# An antibody Fv against the helical face of a pyrophosphokinase

The surface covered by this antibody Fv is built mostly from helices, with nonpolar side chains at its center and charged ones around them. It belongs to 2-amino-4-hydroxy-6-hydroxymethyldihydropteridine pyrophosphokinase, a folate biosynthesis enzyme, here from Bacteroidaceae.

Target sequence: MKTKHRCIICLGSNTESEHHMNWAEEILSDLFPKMRWGEIVETAPEGTETTTSYLNRAAVVETDMGFEDIKILFKDIERKCGRTPEGKQKGIIPLDIDLLVFDMEVIKPADMEKNYVKQALNTLSEQADYTSFTYPSRV

Starting Fv: VH: QITLKESGPTLVKPTQTLTLTCTVSGFEVKIVMMHWIRQPPGKALEWLGVIYRRGSTRYNAAFMSRLTITKDNSKNQVVLTMNNMDPVDTATYYCARLDVSSISLFYWGQGTLVTVSS VL: DIQMTQSPSSLSASVGDRVTITCKASQDTSVFLAWYQQKPGKAPKLLIYDATKLETGVPDRFSGSGYGTDFTFTISSLQPEDIATYFCQQGMQLKYTFGQGTKLEIK

Structure prediction before any mutation:
């Protein structure tokens, strides 16, 4: 019997972002039928060499997949959008899927403090019960 | 049962505008991406563009100046409009659903041949 | 755009033969390559996705291999119903380009 997991993720894109975010929503929603999506938020570029704005979007995922399998899946989805280490160095992010929380554990505590992450997560609090996740006492 | 059917004129004169309609049954176009692809006789397939579930579009750069894709969710239809047709645009035109479950679930229409000649 | 070069352009073989078709990409496509079968007057039918994964309902005599730029499609034992044109499609960066096809005939 497989254990069900509840995860919080944040998608981001700054290159052909409408295209990549729309595609990612469709693919992820098909793979995870019980997803709950926040709203798309747009942020202006700050302190970067890129002049394009970011689109970000948070979601809640319920799945039987383990932590490592989810990470592999997300990396494959990112790569299909053309994500490369070289592009990342130049600030070009076709798609970024961050696993923020897995069950009761905050995976990326520094990211949780970023303004665009907080903004995206707030759109979930109006539609989903993401506030029931707690930070681990130690990471 | 899922079907995609392209309909529209089979003969178009040079400089005229082509309009093709893809009528879908078995799923709703409002919740998926829909693509248009063509195949010139004896040549490789060419991807033309996509319309997303929310109505925005992305086009192949080679065609984007002449190409418009729209949809009518109430009729479950996707429409291709291509301006200024030329004999080199003679091809079989397909609508398709390309990016679904397991990352690669594909449904193609049967296609419609459009001939462009005087 | 990533160009797909397919070889051979045509192929004639006997029932029971092993058939091999190749595609070469001008740039890295990772695993994002599909193989299609297209019979005259019909829409393409997906056989192989992600370079090696067999689509549901496709006979296991069809297989694919490769990664990056060099990909191979194989029919292990050719059947009469396999007369068709076969072509590859890459989907890296969600920009689809197609091989020119290989016309397969039975002797």
């Amino acid at each position: 019997m497989k254990t069900k997991h509840r995860c919080i993720i944040c998608l981001g894109s700054n290159t052909e972002s409408e295209h990549h975010m729309n595609w990612a929503e469709e693919i992820l929603s098909d793979l995870f039928p019980k997803m709950r999506w926040g709203e798309i938020v747009e942020t202006a570029p700050e302190g970067t060499e890129t002049t394009t704005s970011y689109l970000n979007r948070a979601a809640v995922v319920e799945t039987d997949m383990g932590f490592e399998d989810i990470k592999i899946l997300f990396k494959d989805i990112e790569r299909k959008c053309g994500r490369t280490p070289e592009g990342k160095q130049k600030g070009i992010i076709p798609l970024d899927i961050d696993l923020l929380v897995f069950d009761m554990e905050v995976i990326k505590p520094a990211d949780m403090e970023k303004n665009y992450v907080k903004q995206a997560l707030n759109t979930l609090s109006e539609q989903a019960d993401y506030t029931s996740f707690t930070y681990p006492s130690r990471v | 049962q899922i079907t995609l059917k392209e309909s529209g004129p089979t003969l178009v004169k040079p400089t005229q505008t082509l309009t093709l309609t893809c009528t879908v049954s078995g799923f709703e176009v409002k919740i998926v991406m829909m693509h248009w692809i063509r195949q010139p006789p004896g040549k490789a397939l060419e991807w033309l563009g996509v319309i997303y579930r929310r109505g925005s579009t992305r086009y192949n750069a080679a065609f984007m100046s002449r190409l418009t894709i729209t949809k009518d969710n109430s009729k479950n239809q996707v429409v291709l409009t291509m301006n200024n047709m030329d004999p080199v645009d003679t091809a079989t035109y397909y609508c398709a659903r390309l990016d679904v479950s397991s990352i690669s679930l594909f449904y193609w229409g049967q296609g419609t041949l459009v001939t462009v000649s005087s | 755009d990533i160009q797909m070069t397919q070889s051979p352009s045509s192929l004639s073989a006997s029932v029971g033969d092993r058939v091999t078709i190749t595609c070469k990409a001008s740039q890295d496509t990772s695993v994002f390559l599909a193989w299609y079968q297209q019979k005259p007057g019909k829409a393409p039918k997906l056989l192989i996705y992600d370079a090696t994964k067999l689509e549901t309902g496709v006979p296991d005599r069809f297989s694919g291999s490769g990664y990056g730029t060099d990909f191979t499609f194989t029919i292990s034992s050719l059947q009469p119903e396999d007369i068709a044109t076969y072509f590859c499609q890459q989907g890296m960066q969600l920009k689809y380009t197609f091989g020119q096809g290989t016309k397969l005939e039975i002797k």

Numbering is sequential along each chain and follows no antibody scheme. All structures and binding changes are computational predictions, unconfirmed by measurement.

At the start, the heavy chain mainly covers the target helix bearing H19, N22, W23, E25, E26 and I27, while the light chain lies against target R79 through G82. Both chains reach target E16, W23 and K80.

## Trial 1: light-chain Q93G

Light-chain Q93, in CDR-L3, rests against target G82 and makes a backbone-to-backbone hydrogen bond with target K80. With Q93G on the binder, predicted binding rises sharply over the starting design.

Glycine keeps the hydrogen bond and gives up the G82 contact. Its small size or flexibility may let the two backbones meet with less strain. The replacement is carried forward.

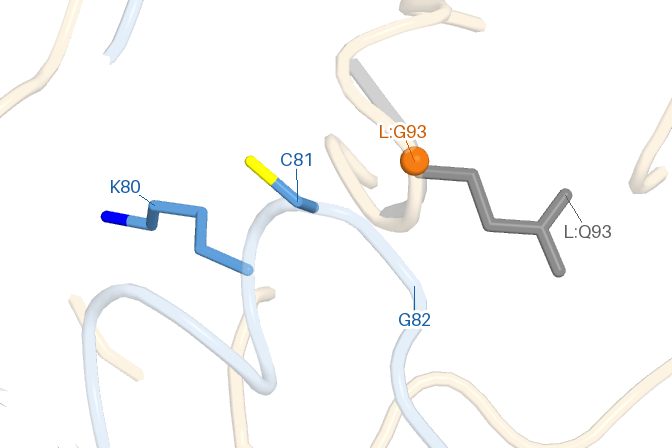
Light-chain Q93G beside target K80, C81 and G82, with the old side chain in gray, the new residue in orange and the target's residues in blue. These views use one predicted model apiece and draw its polar contacts as dashes; only those that persist from model to model count as bonds in the text.

## Trial 2: heavy-chain R58Y and light-chain L94S

Heavy-chain R58, in CDR-H2, forms a salt bridge with target E16 and leans on H19. Light-chain L94, in CDR-L3, touches target W23, K80 and C81. The variant with R58Y and L94S is predicted to keep about the same affinity.

Tyrosine hydrogen-bonds to target E16 and lies against E16 and H19, while serine touches H19 and W23. These contacts may offset those lost, or one replacement may mask the other. Neither is retained.

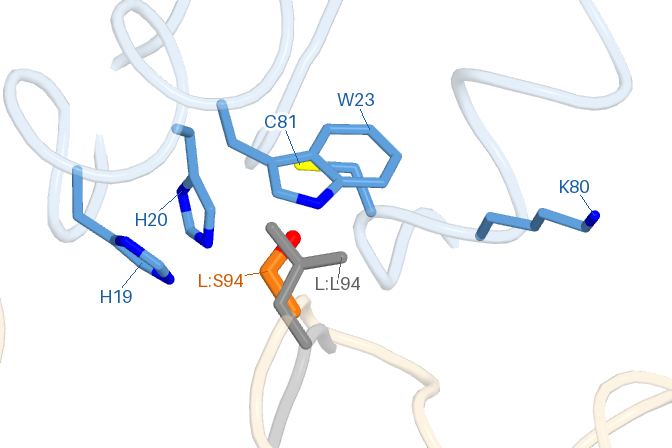
Light-chain L94S with target H19, H20, W23, K80 and C81.

## Trial 3: heavy-chain V32K and R53K

Heavy-chain V32, in CDR-H1, only grazes target E26. Heavy-chain R53, in CDR-H2, meets the same glutamate through packing and a backbone hydrogen bond. Given V32K and R53K, the variant is expected to surpass the best design so far in binding.

Heavy-chain K32 forms a salt bridge with target D30, and heavy-chain K53 forms one with target E25. Both lysines plausibly suit this acidic side of the helix, although the trial cannot divide the credit. Both are carried forward.

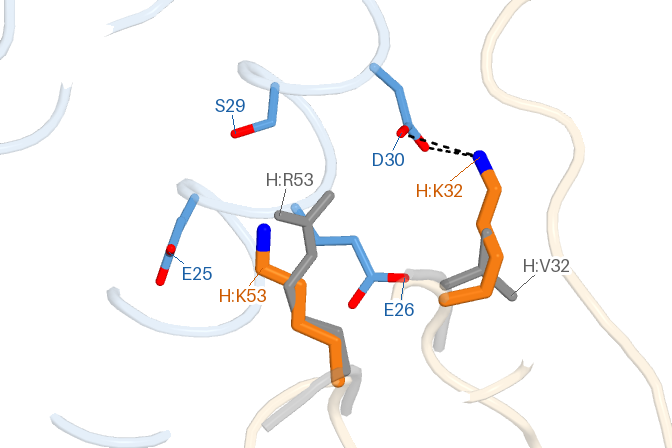
Heavy-chain V32K and R53K with target E25, E26, S29 and D30.

## Trial 4: heavy-chain K32N

Asparagine replaces heavy-chain K32, the partner of target D30. K32N is a large predicted loss for binding.

The shorter, neutral side chain merely brushes target E26. The D30 bridge disappears, along with the contact of heavy-chain I103 with target I27 and a bridge from light-chain D50 to target K80. This single replacement suggests that lysine's charge and reach matter, and lysine stays.

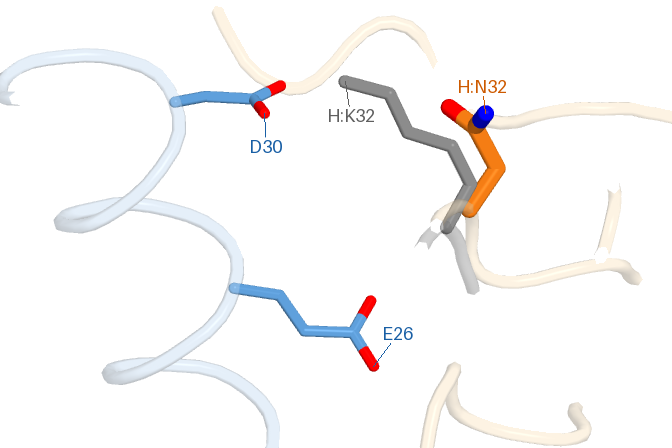
Heavy-chain K32N with target E26 and D30.

## Trial 5: heavy-chain K32A and light-chain K95H

Heavy-chain K32 pairs with target D30, and light-chain K95, in CDR-L3, pairs with target E16. The computed effect of K32A with K95H on affinity is strongly detrimental.

Alanine scarcely reaches target E26, and histidine hardly meets target E16. Losing both salt bridges is the likely cause, though the cost of K95H alone is unknown. Both lysines remain.

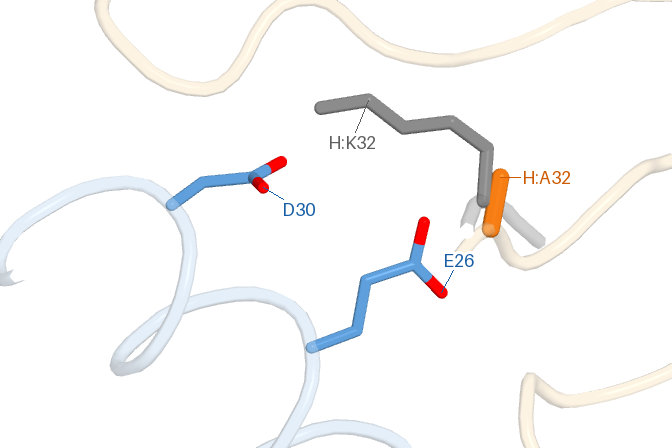
Heavy-chain K32A with target E26 and D30.

## Trial 6: heavy-chain M33R and light-chain F32Q

Heavy-chain M33, in CDR-H1, nestles against target W23, E26 and I27, with a backbone hydrogen bond to E26. Light-chain F32, in CDR-L1, lies across target R79 and K80. With M33R and F32Q, the modelled interaction suffers greatly.

Arginine adds a salt bridge to target E26 but loses I27, and glutamine touches only K80. Heavy-chain V100 also parts from target D30 and L31, and heavy-chain I103 from target W23. The new bridge apparently cannot repay the lost packing, and the pair is dropped.

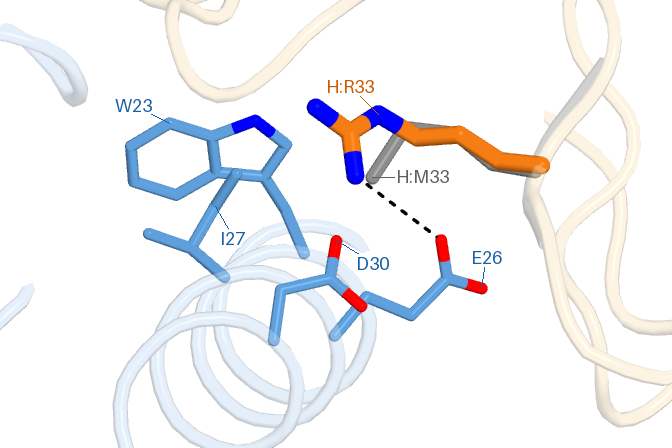
Heavy-chain M33R with target W23, E26, I27 and D30.

## Trial 7: heavy-chain Y52H

Heavy-chain Y52, in CDR-H2, spreads its ring over target H19, N22 and W23. With Y52H, predicted binding goes down relative to the best design so far.

Histidine gains a hydrogen bond to target H19 but no longer reaches W23, and light-chain D50 loses its bridge to target K80. The larger ring's coverage seems worth more than the added polar bond. Tyrosine is kept.

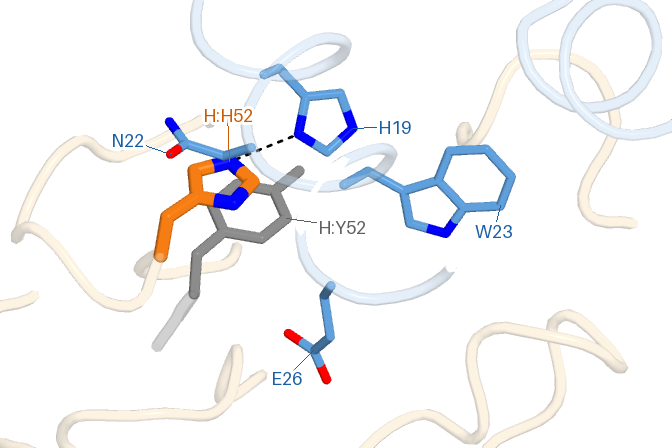
Heavy-chain Y52H with target H19, N22, W23 and E26.

## Trial 8: heavy-chain R58H and light-chain G93W

Heavy-chain R58 bridges to target E16 and touches H19, while light-chain G93 bonds to the backbone of target K80. The variant with R58H and G93W is predicted to lose much affinity.

Histidine retains the H19 contact without the salt bridge. Tryptophan preserves the backbone bond and adds contact with target C81 and G82. The missing charge, the added bulk or both could be responsible. Neither replacement is adopted.

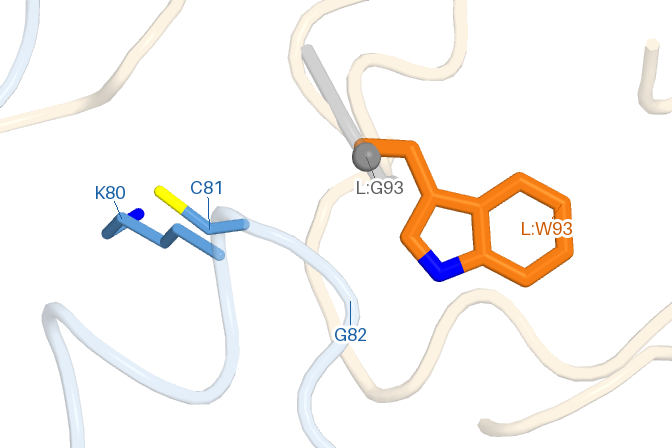
Light-chain G93W with target K80, C81 and G82.

## Trial 9: light-chain F32W and L94R

Light-chain F32 covers target R79 and K80, and light-chain L94 sits against target W23, K80 and C81. Given F32W and L94R, the variant is expected to fall far short of the best design so far in binding.

The modelled complex is too uncertain for contacts to explain the result. Crowding, or a positive charge near target K80, is only a possibility. The pair is set aside.

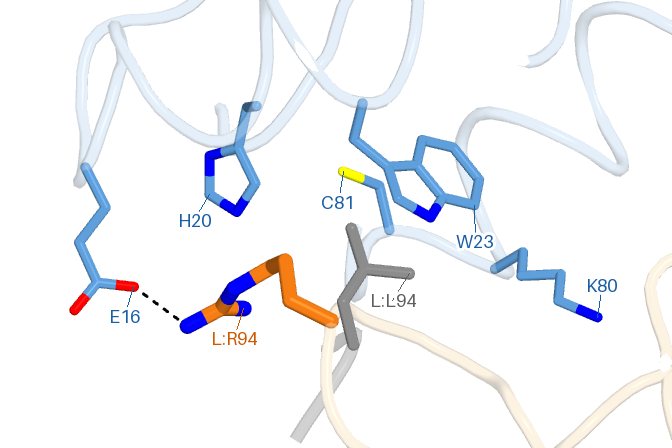
Light-chain L94R with target E16, H20, W23, K80 and C81.

## Trial 10: heavy-chain I103M and light-chain K95P

Heavy-chain I103, in CDR-H3, fits among target W23, I27 and K80, while light-chain K95 bridges to target E16. I103M with K95P is a large computed loss for binding.

No reliable binding geometry emerges, so the cause stays open. Proline removes a charge and constrains the backbone, and methionine is more flexible than isoleucine, so either could contribute. Neither is kept.

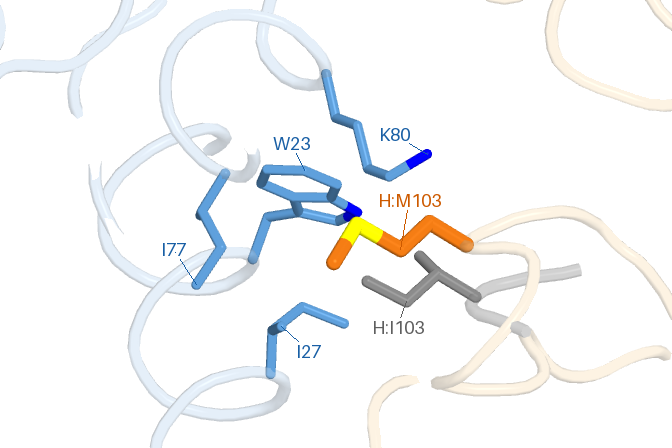
Heavy-chain I103M with target W23, I27, I77 and K80.

## Trial 11: heavy-chain Y52L and light-chain F32Y

Heavy-chain Y52 contacts target H19, N22 and W23, and light-chain F32 contacts target R79 and K80. The predicted effect of Y52L with F32Y on affinity is severely detrimental.

Leucine misses target W23, and heavy-chain M33 loses its backbone bond to target E26. The new tyrosine keeps phenylalanine's contacts and adds hydrogen bonds to target D76. The lost W23 contact echoes Y52H and casts suspicion on leucine, without isolating it. The pair is dropped.

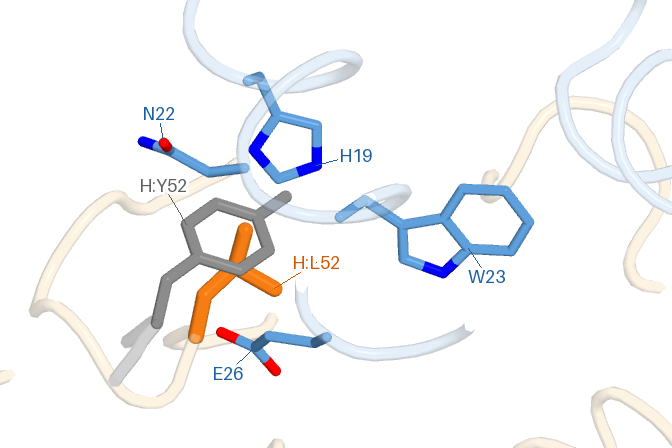
Heavy-chain Y52L with target H19, N22, W23 and E26.

## Trial 12: heavy-chain K53T and light-chain S30K

Heavy-chain K53 lies along target E25 in a salt bridge, and light-chain S30, in CDR-L1, hydrogen-bonds to target R79. The modelled interaction suffers heavily with K53T and S30K.

Threonine bonds to target E26 instead, and the new lysine finds no lasting partner. The loss may reflect the missing E25 bridge, the missing R79 bond or both. Neither replacement goes forward.

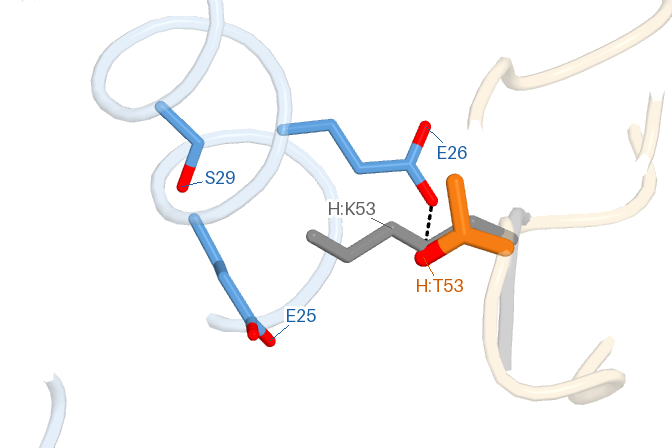
Heavy-chain K53T with target E25, E26 and S29.

## Trial 13: heavy-chain T57H and light-chain V31K

Heavy-chain T57, in CDR-H2, just skims target H19, and light-chain V31, in CDR-L1, has no consistent target contact. With T57H and V31K, predicted binding goes up relative to the best design so far.

Histidine makes a backbone hydrogen bond to target H19. Lysine forms a salt bridge with target D76, despite the like charge of R79 nearby. Heavy-chain I103 gains a backbone bond to target K80, while light-chain D50 loses its bridge there. Engaging two nearly idle positions probably outweighs the costs, though their shares are unknown. Both replacements are carried forward.

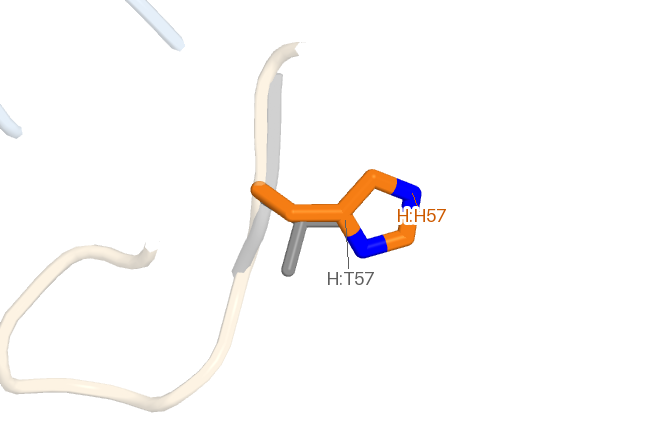
Heavy-chain T57H, with no target residue near enough to be drawn.

## Trial 14: light-chain F32E

Glutamate replaces light-chain F32, whose ring rests on target R79 and K80. F32E is predicted to be roughly binding-neutral.

Glutamate still lies against both residues and forms salt bridges with them. Light-chain D50 regains its bridge to target K80, while heavy-chain I103 loses its backbone bond there. The cost of stripping water from the charges may cancel their attraction. Phenylalanine stays.

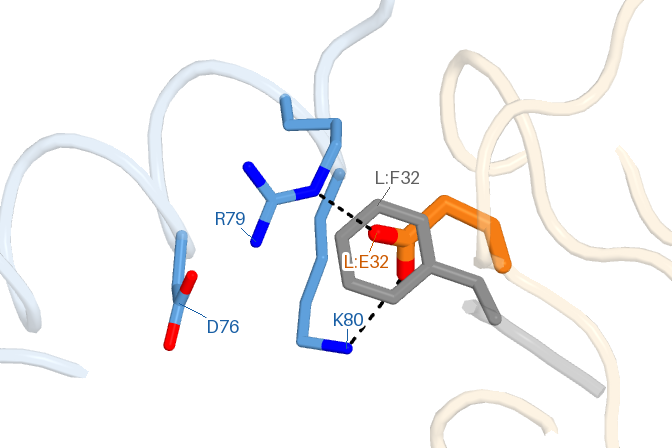
Light-chain F32E with target D76, R79 and K80.

## Trial 15: light-chain G93L

Light-chain G93 meets target K80 backbone to backbone. The G93L variant is predicted to lose affinity.

The hydrogen bond survives, but leucine adds no contact, and heavy-chain I103 parts from target W23. As with glutamine, and perhaps tryptophan, a sizeable side chain here seems to disturb the fit. Glycine is retained.

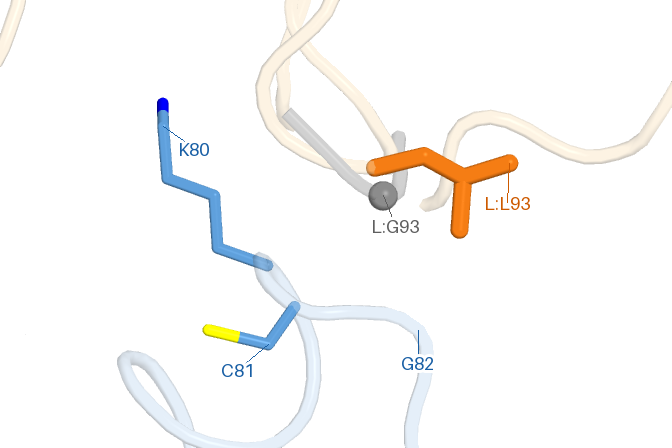
Light-chain G93L with target K80, C81 and G82.

## The best design and what the target wants

The best design overall comes from trial 13 and is predicted to bind far better than the start, with a confidently modelled interface. It carries heavy-chain V32K, R53K and T57H, and light-chain V31K and Q93G.

Final Fv: VH: QITLKESGPTLVKPTQTLTLTCTVSGFEVKIKMMHWIRQPPGKALEWLGVIYKRGSHRYNAAFMSRLTITKDNSKNQVVLTMNNMDPVDTATYYCARLDVSSISLFYWGQGTLVTVSS VL: DIQMTQSPSSLSASVGDRVTITCKASQDTSKFLAWYQQKPGKAPKLLIYDATKLETGVPDRFSGSGYGTDFTFTISSLQPEDIATYFCQQGMGLKYTFGQGTKLEIK

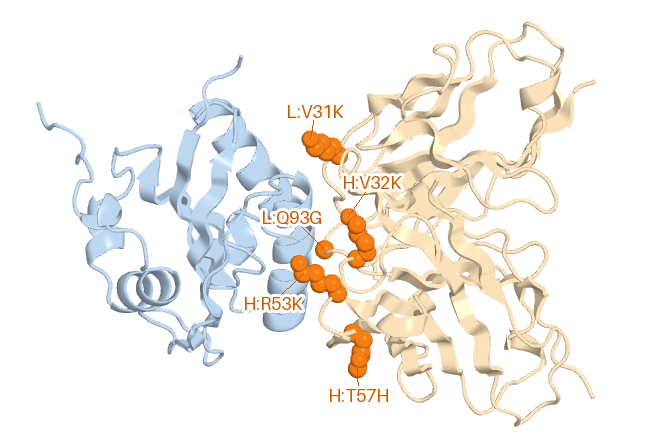
The whole final complex, with the target pale blue, the binder pale orange and the side chains that differ from the start as orange spheres.

At the center, the predictions favor nonpolar cover for target W23 and its neighbors. Tyrosine at heavy-chain 52 has direct support. Heavy-chain M33 and I103 and light-chain L94 complete this cover, though they are changed only in pairs, and one pair containing L94S is tolerated.

Around the edge, they favor long, positive side chains facing the target's acids, most clearly heavy-chain K32 opposite target D30. Paired trials also point to heavy-chain K53 opposite target E25, light-chain K95 opposite target E16, and light-chain K31 opposite target D76 together with heavy-chain H57. Heavy-chain 58 can engage target E16 as arginine or, apparently, tyrosine.

Beside target K80, they favor glycine at light-chain 93 and accept phenylalanine or glutamate at light-chain 32. They argue against bulk at light-chain 93, short neutral residues at heavy-chain 32, and trading central packing for an extra hydrogen bond or salt bridge.